# A nanobody against a 23S rRNA methyltransferase

The starting design was a 125-residue nanobody, modelled against a mostly loop-covered patch of 23S rRNA (adenine-N6)-dimethyltransferase from Saccharopolyspora. All structures and binding effects here are model predictions, and experiments might show otherwise.

Target sequence: MPTRRRSARDRARRELGQNFLVDRSAARGLVDLLDPTPAPVVELGAGRGALTRELVHSGRDITAVELDPRWADVLRGSFPQVRVVRCDMLDFRFPAAEHVVIGNLPFGITTAVTRRLLAERSWSQAVLLVQWDVARKRAGGGSQLNAQWAPWYEFRLHGRVPRALVPPGARGRRRRPGGAAPTAPAAAVPRRQRYQRFVEAVFTGRGRGLAEVVRAVTGCRVRGLPALPRDLPVEDWPRLYVETR

Starting nanobody: EVQLVESGGGLVEAGGSLRLSCVASGLTSDTLSMAWFRQVPGQEREFVSHITFNGGRTYYADSVKGRFTISRDNAKNAMYLQMNELKPDDTAVYYCAAIRRGGGNAKKPSAVSFWGQGTQVTVSS

Predicted starting complex, target first:
Amino acid sequence: MPTRRRSARDRARRELGQNFLVDRSAARGLVDLLDPTPAPVVELGAGRGALTRELVHSGRDITAVELDPRWADVLRGSFPQVRVVRCDMLDFRFPAAEHVVIGNLPFGITTAVTRRLLAERSWSQAVLLVQWDVARKRAGGGSQLNAQWAPWYEFRLHGRVPRALVPPGARGRRRRPGGAAPTAPAAAVPRRQRYQRFVEAVFTGRGRGLAEVVRAVTGCRVRGLPALPRDLPVEDWPRLYVETR
Amino acid sequence: EVQLVESGGGLVEAGGSLRLSCVASGLTSDTLSMAWFRQVPGQEREFVSHITFNGGRTYYADSVKGRFTISRDNAKNAMYLQMNELKPDDTAVYYCAAIRRGGGNAKKPSAVSFWGQGTQVTVSS
């Protein structure tokens, strides 16, 4: 019999579920990255419960978010102490009270979830297992997303197996001393959105290099710029913004 | 050898104040936070307050929120608990605790890697 062509929906569903953790050592390693605090935990994409089991063993107070109704039912049966919310993680309403986030993210929605978390204000730590290329890009800082959020968050690479993305001081306080969020460069613009639109305009602007695009976007000539937007260190973006206003 | 030494306990009248100190030495590099627990004879140790080393985030049991303030001095490896508006129900032995990576839920004594010897706080009515 000929094999039926898979639909785009079936392919998307497979991608959403393909990151199941199968190694208990890797799951425990991920849970150990959570600071040992009294804060409750929101688990994104709980799946079969590999992370959930390790979170329960650690004694954390857990809300597990899972879209698939079958896995949600299994989680409720296996972990009666866990609050299971059947929900797309992109639609989940995070608690207003302080919490931490952990998740093994599907490949297709990693950027969308990361943007969602960066916009949230109430979490203090997020530990995300993502693909290596994504984790390295976030830690390396050359992307538009990194430049847009650099004044408020620091992305750290914690290991190759597991791969984790953990913004220290995640609530926009990258460091306890001095509270660097918002940083002085972003403080000249009271709204984060104006800075982020500037970064987007430079990354998406037409031109043969960073200097041309910055001139086109701002009307300013800035000397000493690297050739491409991705080559500008993330810490220099707020300064560039301030200097060109 | 990790050592946690509490001081500042004593007898105080209800409504009074005390300041507890805990000086830590020999903490491992994977020690991430410190906490205060307290114990009444015949009961399990109960969570009082917690402070992270990174970011200085603080947490309090509901029974002490607004009355107690935890703080830390990184340079002295010291942690403090300012206890105001003390009540007879606050009478207990107070323990300094240090918590390593992997400790889990810091409200539970099982999360604690290192304990001090404790200091008695007695609040008279």

Residues are numbered sequentially along each chain, not by an antibody scheme.

The nanobody gathered around the target's Pro36, Thr37 and Pro38. Its Leu32 and Ile99 lay against Pro36, and its Phe47 and Lys107 against Pro38. In CDR2, His50 hydrogen-bonded to the target's Pro36 backbone, Arg57 formed salt bridges with Asp35 and Glu98, and Tyr59 bonded to Glu98. In CDR3, Ala106 and Asn105 paired backbone to backbone with the target's Thr37 and Ser58, respectively.

## Step 1: Positions 50 and 104

The nanobody received lysine in place of His50 and serine in place of Gly104. Besides its bond to Pro36, the histidine had rested on the target's Thr37 and Pro38, while the CDR3 glycine only brushed Pro36, Thr37, Ser58 and Arg60.

The pair was predicted to destabilize the complex greatly, and no reliable pose emerged. A flexible lysine may be a poor substitute for a ring that both packs and bonds, but the serine could also be responsible.

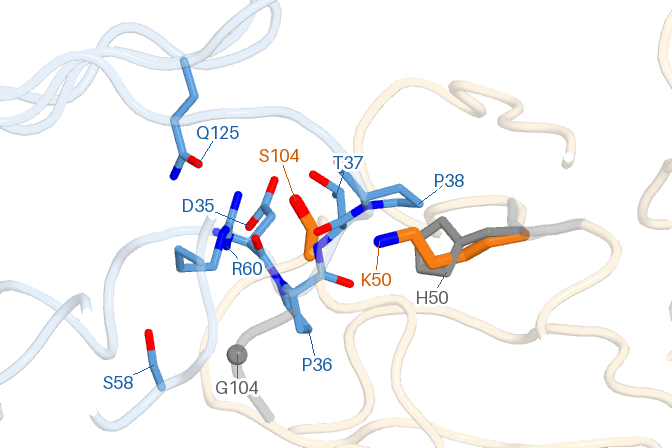
Lysine in place of His50 and serine in place of Gly104, overlaid on the earlier pose near target Pro36 to Pro38, with old side chains gray, new ones orange and target residues blue. Each close-up shows one of several predicted models, with close polar atoms joined by dashes; only those that persist from model to model count as bonds in the text.

## Step 2: Positions 32 and 102

This step put phenylalanine in place of Leu32, the CDR1 residue against the target's Pro36, and methionine in place of Gly102, which grazed the target's Asp32 from CDR3.

By the score, the variant was far inferior. The model could not place it with confidence. An aromatic ring might crowd Pro36, although the two mutations were not separated.

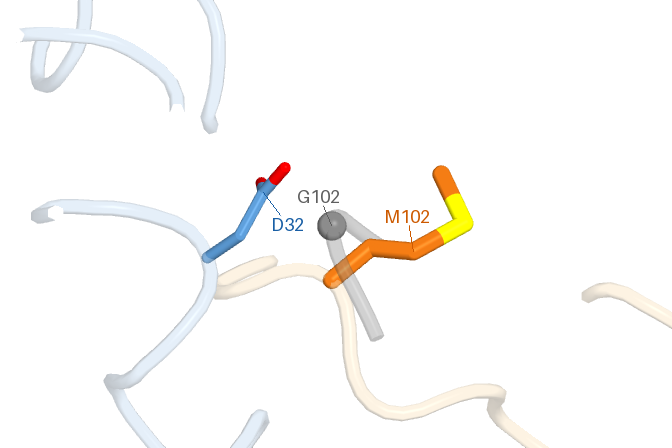
Methionine in place of Gly102, with target Asp32.

## Step 3: Position 103

CDR3 took glutamate in place of Gly103, which had lightly touched the target's Pro36 and Ser58.

Predicted binding weakened sharply, and the pose became uncertain. The loop may need glycine's small size or backbone freedom here.

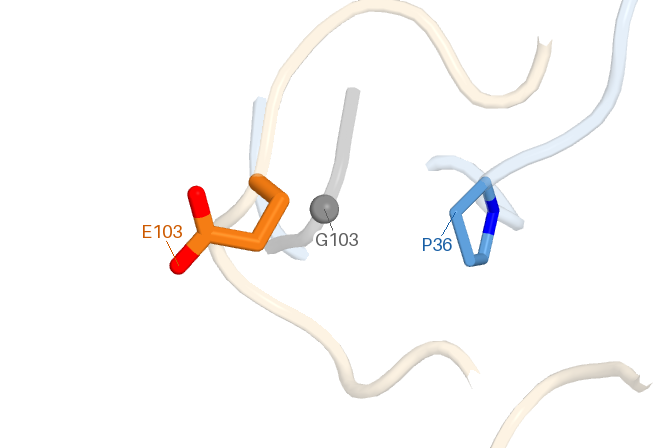
Glutamate in place of Gly103, overlaid on the earlier pose beside target Pro36.

## Step 4: Positions 55 and 102

Leucine in place of Gly55 was combined with aspartate in place of Gly102. The former glycine, in CDR2, had no lasting target contact, and the latter skimmed the target's Asp32.

The result was far inferior by the score, with no dependable pose. Repulsion between the new aspartate and Asp32 is plausible, but so is trouble accommodating the leucine.

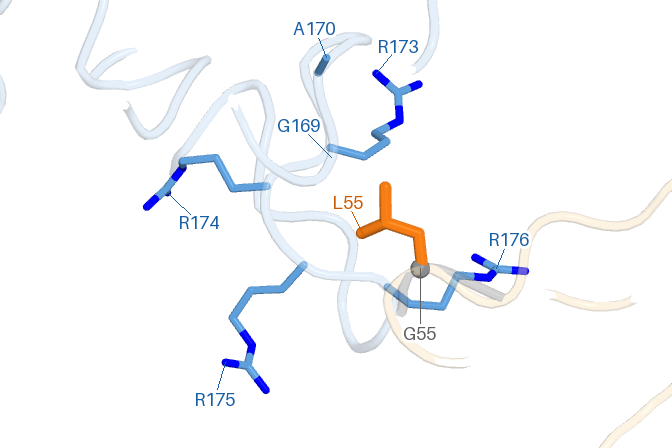
Leucine in place of Gly55, overlaid on the earlier pose near target Gly169, Ala170 and Arg173 to Arg176.

## Step 5: Position 56

The mutation was isoleucine in place of Gly56, a CDR2 residue without a steady partner on the target.

It was predicted to destabilize the complex. The isoleucine found no steady partner either, and the nanobody shifted. Its Arg101 left the target's Asp32 for a salt bridge with Asp35, while Leu32 and Phe47 came away from their prolines. A branched side chain may have reshaped the loop, disturbing packing elsewhere.

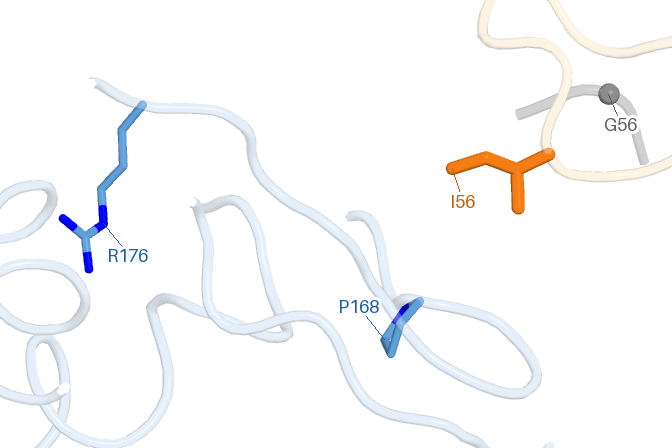
Isoleucine in place of Gly56, with target Pro168 and Arg176.

## Step 6: Position 54

CDR2 was given tyrosine in place of Asn54, which had made no consistent contact with the target.

A large weakening of binding was predicted, and the variant had no trustworthy pose. The contacts do not explain this loss.

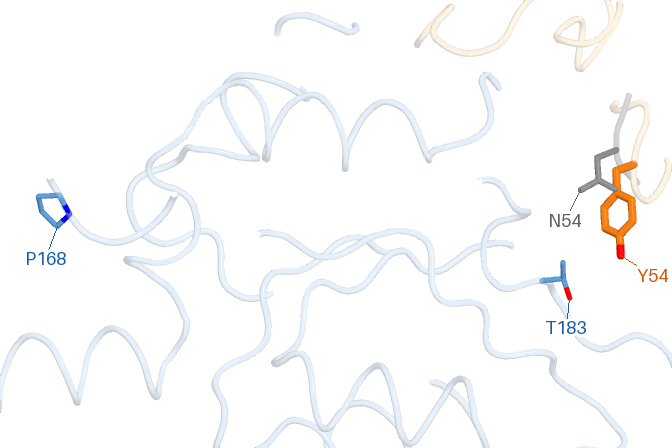
Tyrosine in place of Asn54, with target Pro168 and Thr183.

## Step 7: Positions 54 and 55

Arginine in place of Asn54 came together with aspartate in place of Gly55. Neither original residue had engaged the target steadily.

The combination was predicted to strengthen binding and became the best design so far. Arg54 formed a salt bridge with the target's Asp35, while Asp55 just reached Gly169. The nanobody's Ser33 also gained a hydrogen bond to the Pro36 backbone, and Arg57 packed against Glu98. A long, positive side chain reaching an acidic one is the likeliest explanation, though neither mutation was tested alone.

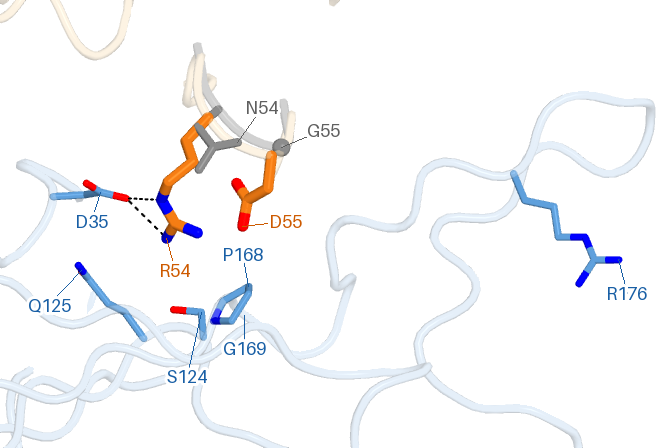
Arginine in place of Asn54 and aspartate in place of Gly55, with target residues including Asp35, Ser124 and Gly169.

## Step 8: Position 52

With Arg54 and Asp55 retained, CDR2 received asparagine in place of Thr52, which had made only glancing contact with the target's Thr37.

This was predicted to stabilize the complex, and the variant took over as the best design so far. Asn52 hydrogen-bonded to the target's Asp35 and nestled against Asp35 and Thr37. Its amide probably reached a partner that the shorter threonine could not. The gain came even though the nanobody's Asp55 now lay near the like charge of Asp35.

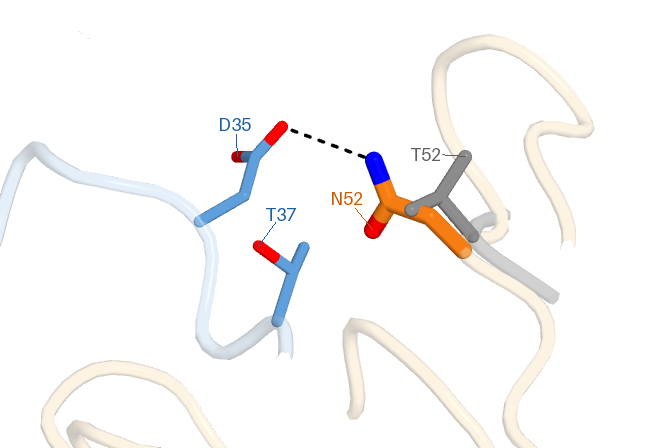
Asparagine in place of Thr52, with target Asp35 and Thr37.

## Step 9: Positions 102 and 107

The design carrying Asn52, Arg54 and Asp55 was given tyrosine in place of Gly102 and methionine in place of Lys107. The glycine had grazed the target's Asp32, and the lysine had leaned on Pro38.

The variant was inferior by the score. Met107 still touched Pro38, Tyr102 lay against the target's Asp32 and Leu33, and the Gly103 backbone gained bonds to Leu34, Ser58 and Arg60. However, the nanobody's Ser33 lost its bond to Pro36. The added contacts apparently did not offset the pair's costs.

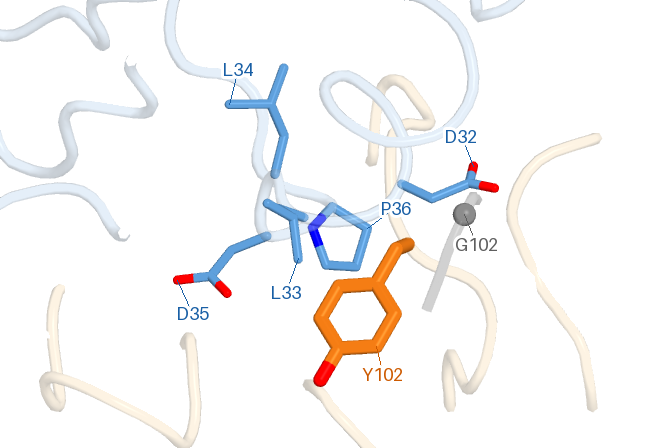
Tyrosine in place of Gly102, with target Asp32 to Pro36.

## Step 10: Position 33

CDR1 took lysine in place of Ser33, whose hydrogen bond had gone to the target's Pro36 backbone.

Binding was predicted to be much weaker, and no convincing pose remained. The space beside Pro36 may admit only a small side chain.

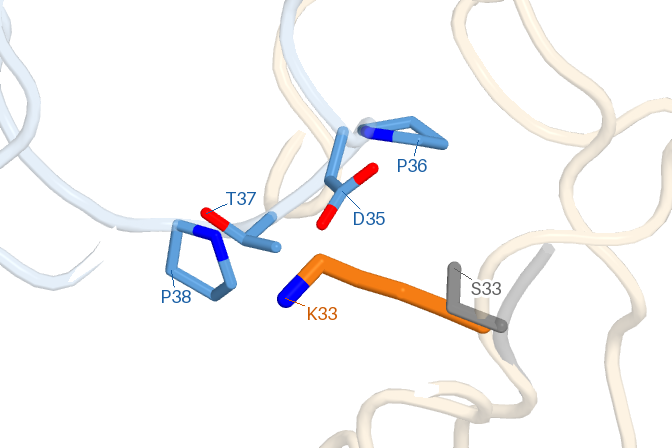
Lysine in place of Ser33, overlaid on the earlier pose beside target Asp35 to Pro38.

## Step 11: Positions 52 and 105

This step paired lysine in place of Asn52 with isoleucine in place of Asn105. Asn52 had bonded to the target's Asp35 and touched Thr37. Asn105 had bonded to the Ser58 and Gly59 backbones and rested on Gly59 and Arg60.

Severe destabilization of the complex was predicted, with the pose left unresolved. Lysine may be too long for its site, and isoleucine has no side-chain group for hydrogen bonding. Either could account for the loss.

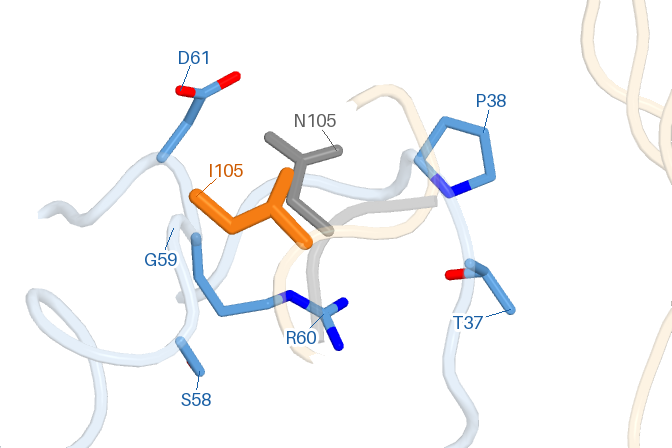
Isoleucine in place of Asn105, overlaid on the earlier pose near target Ser58 to Asp61.

## Step 12: Position 102

Tyrosine in place of Gly102, at the edge of the target's Asp32, was now tried alone.

The score was essentially level with the best design so far, so the mutation was not kept. Tyr102 rested on Asp32, and the backbones of Gly103 and Gly104 bonded to the target's Arg60, with Gly103 also reaching Leu34. Ser33 again lost its bond, so gains and losses may have cancelled. The comparison suggests that methionine in place of Lys107 caused the decline in step 9.

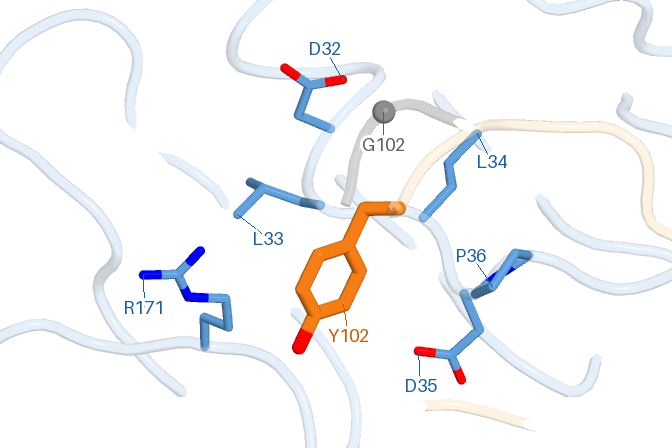
Tyrosine in place of Gly102, with target Asp32 to Pro36 and Arg171.

## Step 13: Position 102

The same light contact with the target's Asp32 was probed with serine in place of Gly102.

Predicted binding hardly changed, and glycine stayed. The Ser102 backbone bonded to the target's Arg28, Gly103 and Gly104 to Arg60, and Lys108 to the Gly59 backbone. These bonds may merely have replaced equally good ones to water.

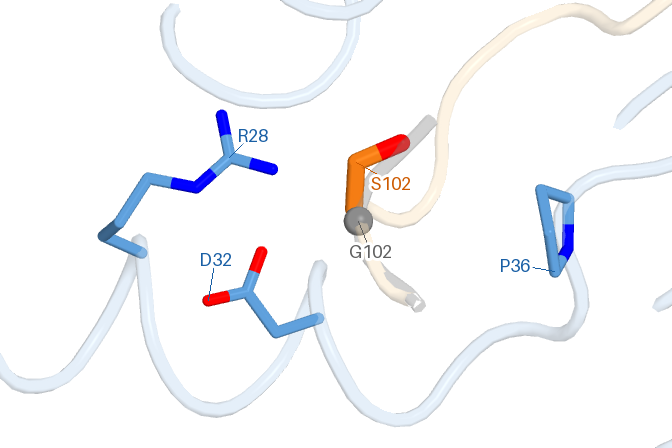
Serine in place of Gly102, with target Arg28, Asp32 and Pro36.

## Step 14: Positions 33 and 103

Asparagine in place of Ser33 accompanied serine in place of Gly103. Ser33 had bonded to the target's Pro36 backbone, and Gly103 had brushed Pro36 and Ser58.

This variant proved far inferior by the score. Asn33 pressed on Pro36 without the hydrogen bond, and Ser103 scarcely touched it. The nanobody's Leu32 lost Pro36, while His50 lost both its bond there and its packing on Thr37. Crowding is a reasonable inference, since enlarging either position alone had also fared badly.

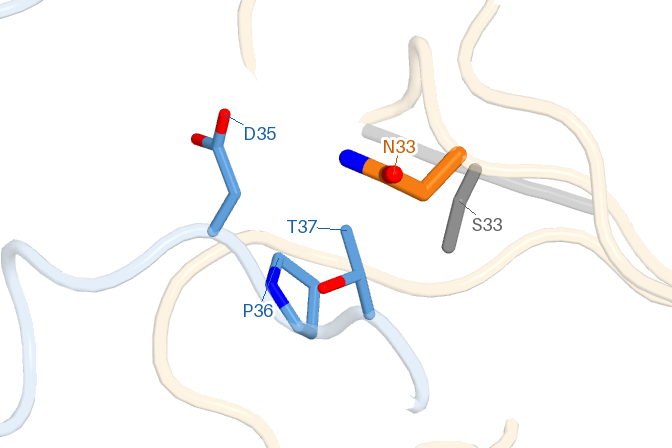
Asparagine in place of Ser33, with target Asp35, Pro36 and Thr37.

## The resulting design

The best design overall came from step 8, with asparagine in place of Thr52, arginine in place of Asn54 and aspartate in place of Gly55. It was far superior to the start by the score, and its interface was modelled with confidence.

Final nanobody: EVQLVESGGGLVEAGGSLRLSCVASGLTSDTLSMAWFRQVPGQEREFVSHINFRDGRTYYADSVKGRFTISRDNAKNAMYLQMNELKPDDTAVYYCAAIRRGGGNAKKPSAVSFWGQGTQVTVSS

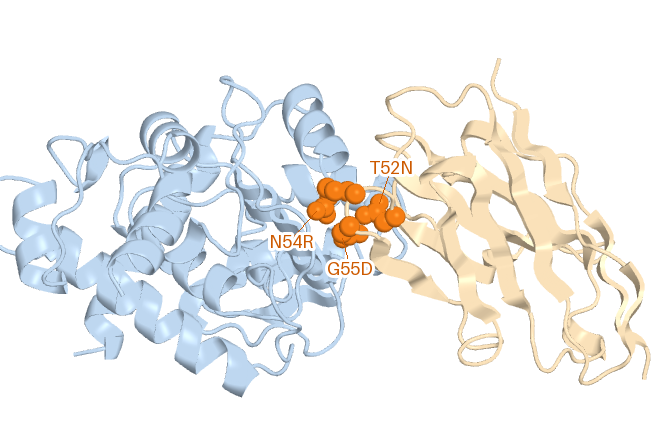
The whole final complex, with the target pale blue, the nanobody pale orange and side chains that differ from the start as orange spheres.

## What this target wants

The predictions favor a snug fit around the target's Pro36 to Pro38. In the nanobody, Leu32, Phe47 and Ile99 supplied nonpolar packing, small Ser33 and His50 bonded to the target's backbone, and Lys107 seemed preferable to methionine. Asn105 and Ala106 provided backbone pairing, and Tyr59 bonded to the target's Glu98.

The predicted gains centred on the target's Asp35, favoring a compact hydrogen-bond donor at nanobody position 52 and arginine at 54, the latter tested only alongside Asp55.

The predictions argue against larger residues at nanobody positions 33 and 103, isoleucine at 56 and tyrosine at 54. Position 102 tolerated tyrosine or serine, but its extra contacts brought no clear predicted gain in binding.